User: The target is GldH from Arcticibacter, possibly one domain of it: MQGCEENAVVDVNTSMDNGSWGYDKKINVPVQITDASKLYNLYFNLRHTSNYQYSNIFVLIHQKAKGLKTITERKEFKLAYPDGEWLGSGTGNFYSYQLPFRKDYKFPSAGTYVFEIEQNMRDNPLKEIIDVGLRVEPVAAN

The starting design is a 75-residue minibinder: MYEEERKELLALLEPVLKPGYEVKVEPWGRKDSEGKEWPLLQVTVTDPNGKKQLFRSETDPEGFEEAVEEVKEYQ

Folding the sequences together gives this model.
């Protein structure tokens, strides 16, 4: 099994059809937590084209698990400096991000969690979005 | 909905814009996948190059103050 880093629990991305992220495309990422005594860092993965029209993006992130109340966060991520230069990694056509939205998070129990991510913009579909995903990794010891 | 709040927030935003910037205020609310509705005001600031930055404001005066400060800091 290959990921970007060997210690990540998940690091996955889902491609958008024709660079278009509609309200009907909700991204679901299952996450298996075997050690709930650890702390985790959670990241929103995003790749967009150089033609993306906004300097930021709003998403909703839902954390779901059997027997637990769903936790929902509305998150804003900055994608460009004020002068329009993209903050993401890339050259030419695409810019990539792993954007933290939870630091030092302790899951309430071991088990399967599903994170559902939906775009929260007025645009439907939101254009120029190549893929969307989630990274979850344990916090490194000191 | 929120037309008075929209007009009030717009009136607070227009004086703080730098030359060449434009602002639009629209009501925004949509049910999410859990059925929760998030009624807010959306502020779109367009810079002189046509790039857009979005801000969200609650519909009360404290929310307006926060949104105005965010727009000032963005510029």
């Amino acid at each position: 099994m290959q990921g970007c880093e060997e210690n990540a629990v998940v690091d996955v991305n889902t491609s958008m059809d024709n660079g278009s992220w509609g309200y009907d495309k909700k991204i679901n990422v299952p996450v298996q937590i075997t050690d709930a005594s650890k702390l985790y860092n959670l990241y929103f993965n995003l790749r967009h084209t150089s033609n993306y029209q906004y300097s930021n993006i709003f998403v909703l992130i839902h954390q779901k698990a059997k027997g637990l109340k769903t936790i929902t966060e509305r998150k804003e991520f900055k994608l460009a400096y004020p002068d329009g230069e993209w903050l993401g990694s890339g050259t030419g056509n695409f810019y990539s991000y792993q954007l933290p939205f939870r630091k030092d998070y302790k899951f309430p129990s071991a088990g399967t969690y599903v994170f559902e991510i939906e775009q929260n913009m007025r645009d439907n579909p939101l254009k120029e979005i190549i893929d969307v995903g989630l990274r979850v990794e344990p916090v490194a010891a000191n | 909905m929120y037309e008075e709040e929209r007009k009030e927030l717009l009136a607070l935003l227009e004086p703080v814009l730098k030359p060449g910037y434009e602002v639009k205020v629209e009501p925004w609310g949509r049910k999410d996948s859990e059925g929760k509705e998030w009624p807010l005001l959306q502020v779109t600031v367009t810079d002189p190059n046509g790039k857009k930055q979005l801000f969200r404001s609650e519909t009360d005066p404290e929310g307006f103050e926060e949104a105005v400060e965010e727009v000032k800091e963005y510029q």

Where do they meet?

Reply: The site spans target strands bearing F58, L60, R74 and E118, and loops bearing Y54, W86, M121 and R122. The binder's third strand pairs with the target backbone at Q53 and S55, its first strand lies against target R122, and the loop after that strand reaches target E118. Every structure and binding effect described here is a computational prediction, not a measurement.

User: Call the best design so far the working design, and make each step from it. What does Q53N do, in the third strand?

Reply: It is predicted to boost binding and enters the working design. The amide side chain gets one carbon shorter and rests against target S55 instead of N56. That small shift doesn't clearly explain the gain.

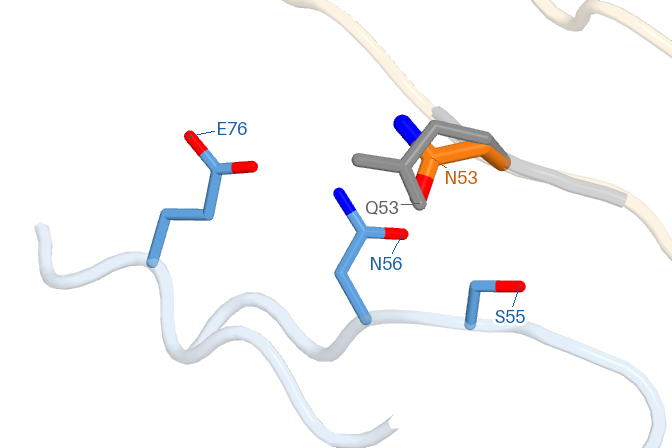
Q53N, with the old side chain gray, the new one orange, and target S55, N56 and E76 blue. The close-ups each come from a single predicted structure, whose polar contacts are dashed; only those that persist from model to model count as bonds in the text.

User: What about K51E, on the same strand?

Reply: Predicted affinity decreases sharply, so K51 stays. The lysine lies against target Y54 and W86 and hydrogen-bonds to the backbone of target Y52, whereas the variant has no reliable placement. Glutamate is shorter, negative and cannot donate that bond, which probably suits this aromatic patch poorly.

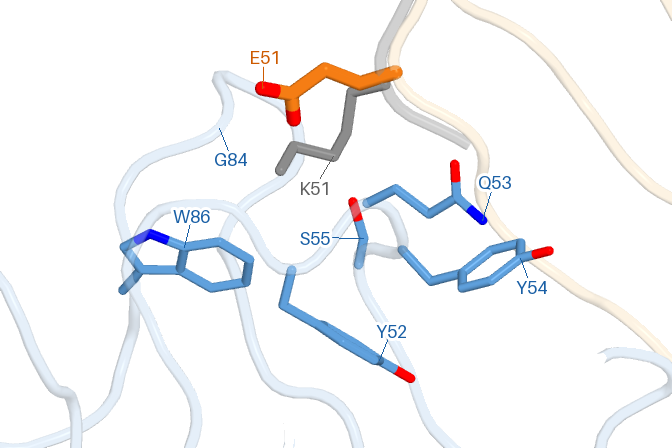
K51E laid onto the earlier pose, beside target Y52, Y54 and W86.

User: And the combination E34N/L40F/K51E/F55D?

Reply: It comes out far behind in the prediction and is dropped, with no convincing complex. Binder E34 normally touches target T70 and binder L40 touches target R74, while F55 has no steady partner. K51E is damaging alone and could account for the result, so the other edits can't be judged.

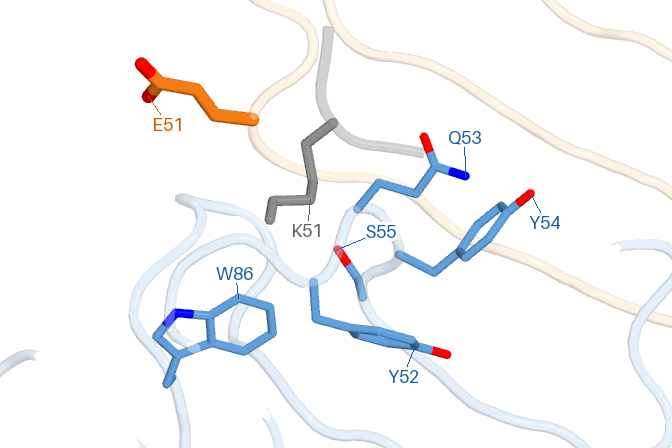
K51E from this combination, overlaid on the earlier pose near target Y52, Y54 and W86.

User: How does E26W/W28D/R30N/Q42Y fare?

Reply: The modelled interaction gets much weaker, and the pose is uncertain. In the working design, which stands, E26, W28 and Q42 gather around target R122, with E26 forming a salt bridge, while binder R30 pairs with target E118. Removing both charge pairs and an aromatic surface is plausibly costly, though no single edit can be blamed.

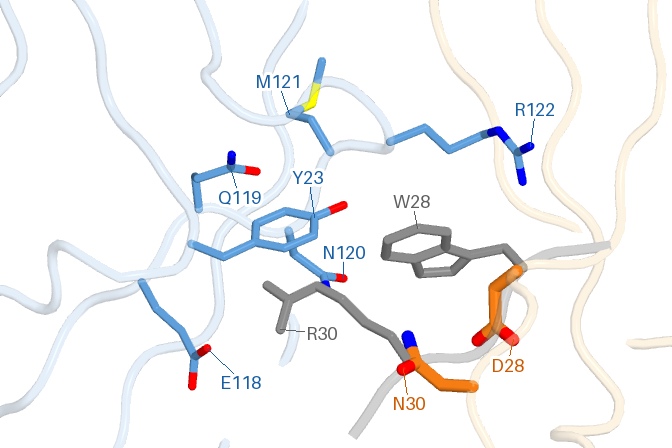
R30N and W28D laid onto the earlier pose, with target Y23, E118, M121 and R122.

User: What happens with R56L, in the third strand?

Reply: It is predicted to diminish binding greatly and is not kept. The arginine lies on target F58 and hydrogen-bonds to the side chain and backbone of target N120. Leucine cannot make those bonds, which may be why no dependable pose emerges in this setting.

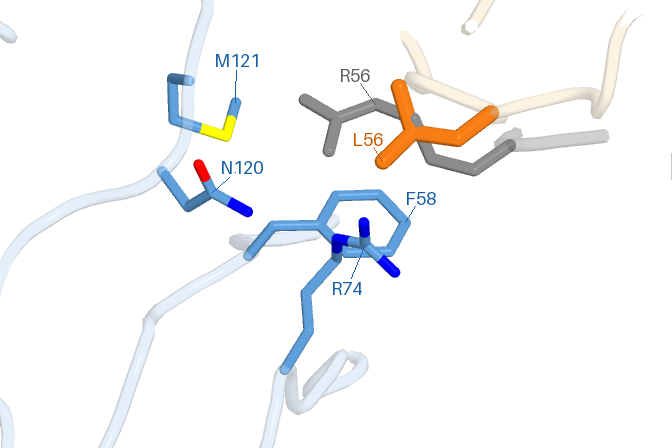
R56L beside target F58, R74, N120 and M121.

User: And R56G?

Reply: This also falls far behind in the prediction, without a settled pose, so R56 remains. Glycine offers no side chain to target F58 or N120, and its flexibility may loosen the strand.

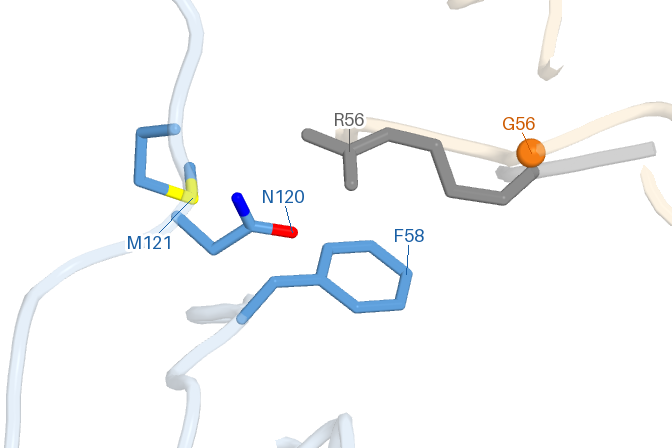
R56G with target F58, N120 and M121.

User: What does K51R do?

Reply: Predicted affinity increases, and the working design now carries Q53N/K51R. Arginine keeps the contact with target Y54 and W86 but hydrogen-bonds to the target backbone at G84 instead of Y52. Its flat, positive end probably suits both the aromatic rings and the backbone oxygen.

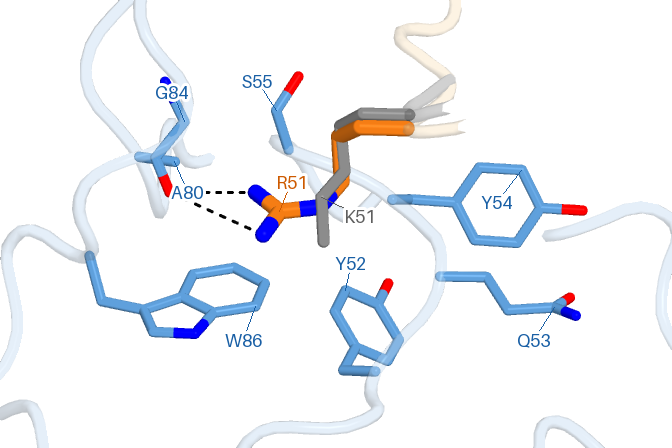
K51R among target Y52, Y54, G84 and W86.

User: How about W38I, in the loop after the first strand?

Reply: The modelled interaction gets weaker, so W38 stays. Tryptophan leans on target R74, while isoleucine finds no lasting contact. Binder D32 also loses its packing on target L60 and H62, as does binder S33 on target K26, suggesting that the large ring helps position the loop.

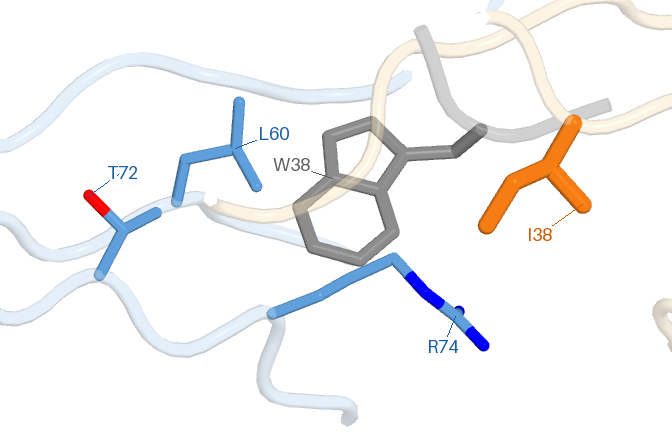
W38I near target L60, T72 and R74.

User: And L40I, in the second strand?

Reply: Predicted affinity is about the same, and L40 is retained. Both side chains only graze target R74, so their different branching seems to matter little.

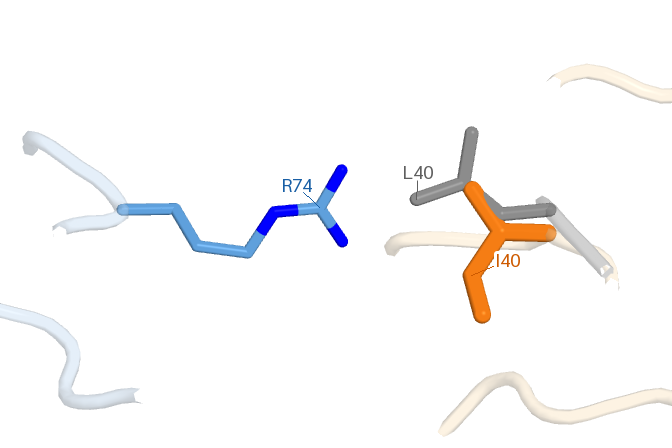
L40I next to target R74.

User: What about L54F, in the third strand?

Reply: It is predicted to diminish binding severely and is discarded. The leucine nestles among target Y54, F58 and M121, with its backbone hydrogen-bonded to target N56. The variant cannot be placed with confidence, perhaps because a rigid ring is too bulky for that space.

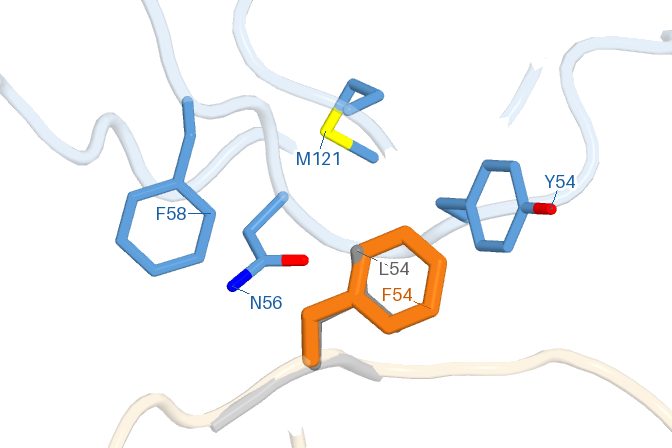
L54F among target Y54, N56, F58 and M121.

User: What does Q42M do, in the second strand?

Reply: It comes out roughly level in the prediction and is not adopted. Methionine touches target R122 as glutamine does. Changes elsewhere may cancel out: binder R56, for example, gains contact with target R74 but loses its bond to the backbone of target N120.

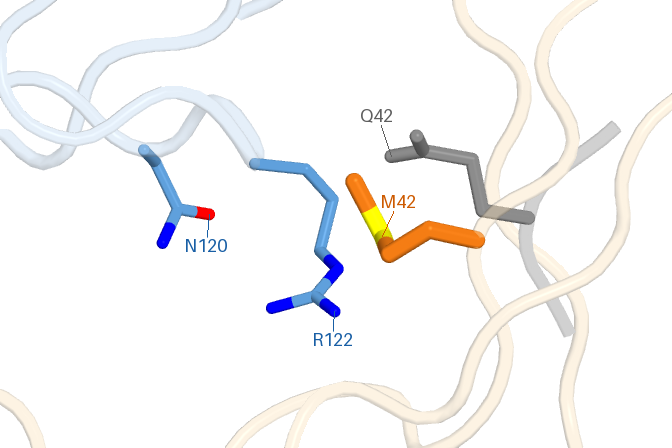
Q42M beside target N120 and R122.

User: And E34Y/W38S/L40N/R51Y?

Reply: Predicted affinity decreases steeply, leaving no trustworthy pose, and none of these is kept. The edits remove the charge that pairs with target K64, the ring against target R74, and the arginine that reaches target Y54, G84 and W86. Their separate costs are unknown.

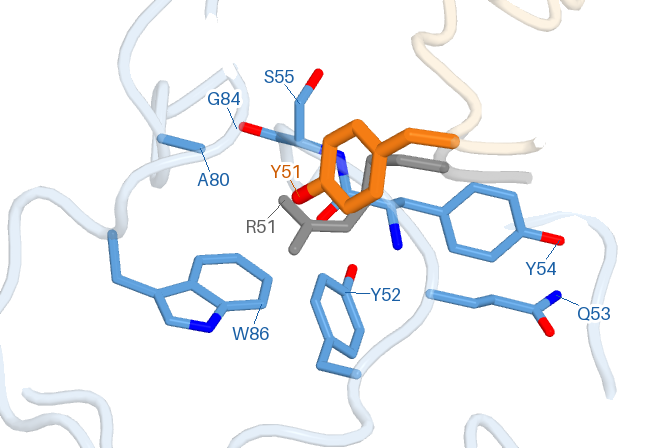
R51Y with target Y54, G84 and W86.

User: How does W38D compare with the working design?

Reply: The modelled interaction is about as strong, so W38 remains. Aspartate forms a salt bridge with target R74, although the loop loses the same packing as with isoleucine. The new charge pair plausibly makes up for that loss, which isoleucine cannot do.

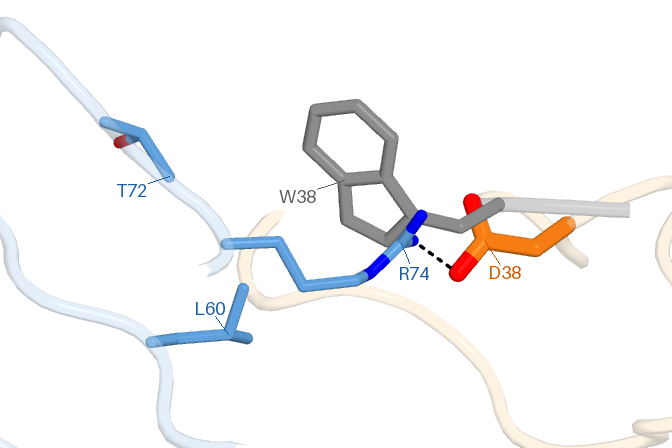
W38D near target L60, T72 and R74.

User: What happens with D32Q/S33D/K52H/N53G?

Reply: The set lands far behind in the prediction, with no clear pose, and is dropped. Binder S33 hydrogen-bonds to target H62, E116 and E118, so aspartate there would face two negative charges. Glycine might also loosen the paired third strand. Either could contribute, but this step isolates neither.

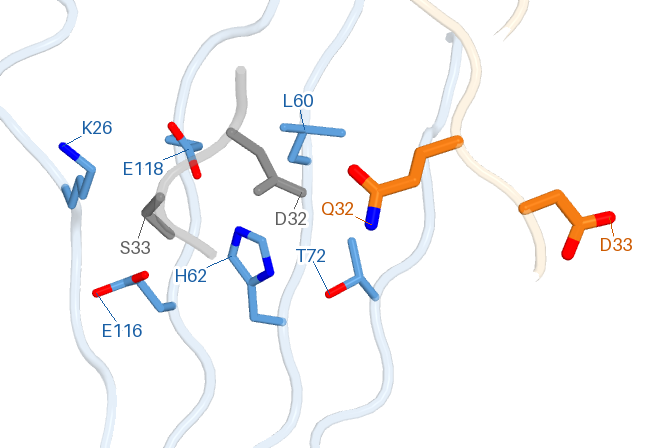
D32Q and S33D laid onto the earlier pose, with target L60, H62, E116 and E118.

User: And N53P?

Reply: The modelled interaction gets far weaker, so N53 stays. The asparagine only brushes target S55 and N56, whereas proline presses against target Y54, S55, G84 and W86. However, the binder shifts: its L54 now pairs with the target backbone at Q53 and S55, and its R51 loses target Y54, G84 and W86. Proline probably distorts the strand, costing more than its new contacts return.

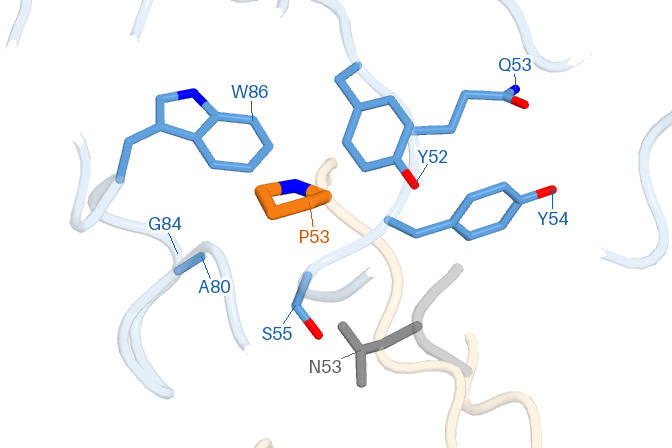
N53P, with the old binder laid onto the new pose, near target Y54, S55, G84 and W86.

User: What about its neighbour, K52E?

Reply: It is predicted to diminish binding greatly and is left out. Binder K52 pairs backbone to backbone with target Q53 and S55 and lies against target Y54. Glutamate could in principle keep the backbone bonds, yet no reliable pose appears, so lysine's length or charge probably matters.

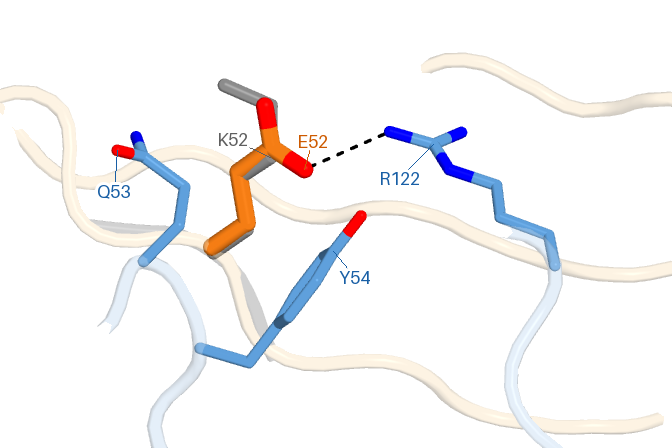
K52E beside target Q53, Y54 and R122.

User: How does W28F/Q42A/D47L/R56L fare?

Reply: It comes out ahead in the prediction, and all four edits join the working design. Binder F28 still covers target N120, M121 and R122, and A42 still touches that arginine. In the second strand, L47 reaches target P82, where aspartate has no steady contact. Binder L56 gives up the bonds to target N120 but lies against target F58 and R74, and binder Y74 gains a hydrogen bond to target S55.

R56L alone is strongly unfavorable in the prediction, so its effect depends on the accompanying edits. Added nonpolar packing may replace the lost bonds, but the credit belongs to the group.

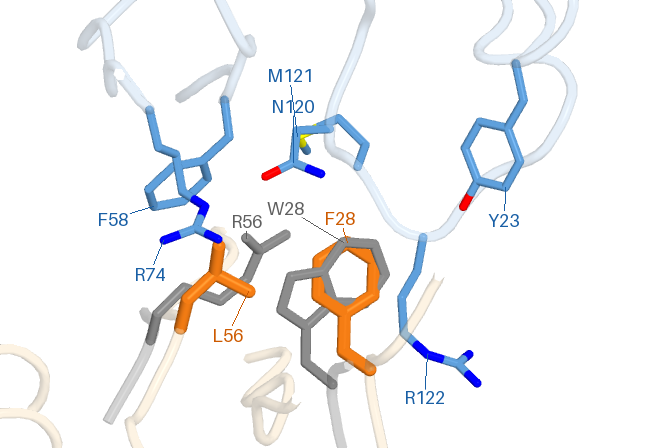
W28F and R56L with target F58, R74, N120, M121 and R122.

User: What does L54W do?

Reply: Predicted affinity decreases by a wide margin, and L54 stays. Tryptophan keeps leucine's contacts and adds target R122, but binder S33 loses a hydrogen bond to target E118 and binder E34 leaves target H62. As with phenylalanine, bulk is the likely problem, here apparently disturbing the loop's fit.

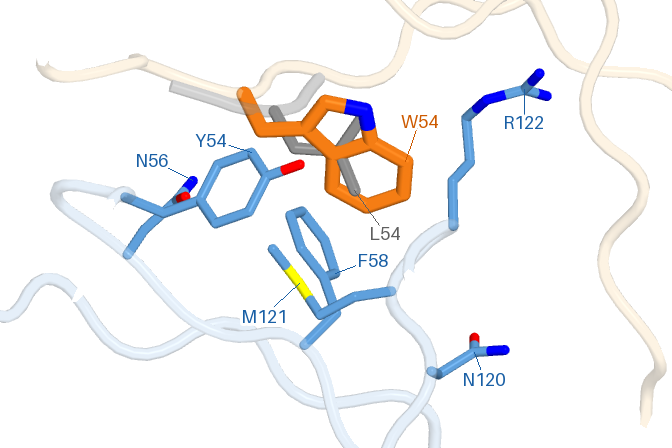
L54W among target Y54, F58, M121 and R122.

User: And E58G, in the loop after the third strand?

Reply: Predicted binding is essentially unchanged, so E58 is retained. Neither residue holds a steady contact with the target. Binder E34 and W38 lose touch with target H62 and L60 respectively, perhaps offset by binder D32 no longer sitting near the like-charged target E118.

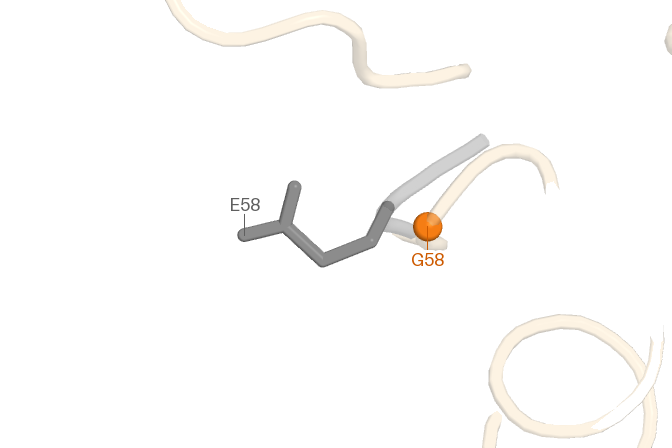
E58G, with no target residue close enough to draw.

User: Which design is best overall?

Reply: The one carrying W28F/Q42A/D47L/K51R/Q53N/R56L comes out far ahead of the start in the prediction, with a confidently modelled interface. Its sequence is: MYEEERKELLALLEPVLKPGYEVKVEPFGRKDSEGKEWPLLAVTVTLPNGRKNLFLSETDPEGFEEAVEEVKEYQ

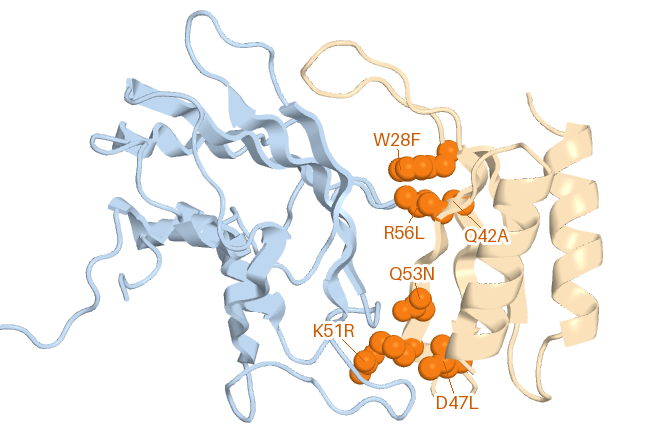
The final complex, with the target pale blue, the binder pale orange, and side chains that differ from the start as orange spheres.

User: What does this target want from a binder?

Reply: The predictions favor a third strand paired with the target backbone at Q53 and S55. Along that binder strand, they prefer arginine at 51 against target Y54 and W86, lysine over glutamate at 52, asparagine at 53, and leucine at 54 among target Y54, F58 and M121. Binder F28, A42, L47 and L56 are favored as a set, offering nonpolar surface to target M121, R122, P82 and F58.

The best model also keeps salt bridges from binder E26, R30 and E34 to target R122, E118 and K64 respectively, and a small hydroxyl side chain at binder 33, though none of these is tested alone. Facing target R74, binder 38 does about equally well with tryptophan or aspartate, and less well with isoleucine.

In the binder, the predictions argue against glutamate at 51 or 52, proline at 53, aromatic bulk at 54, and replacing R56 with leucine or glycine in isolation.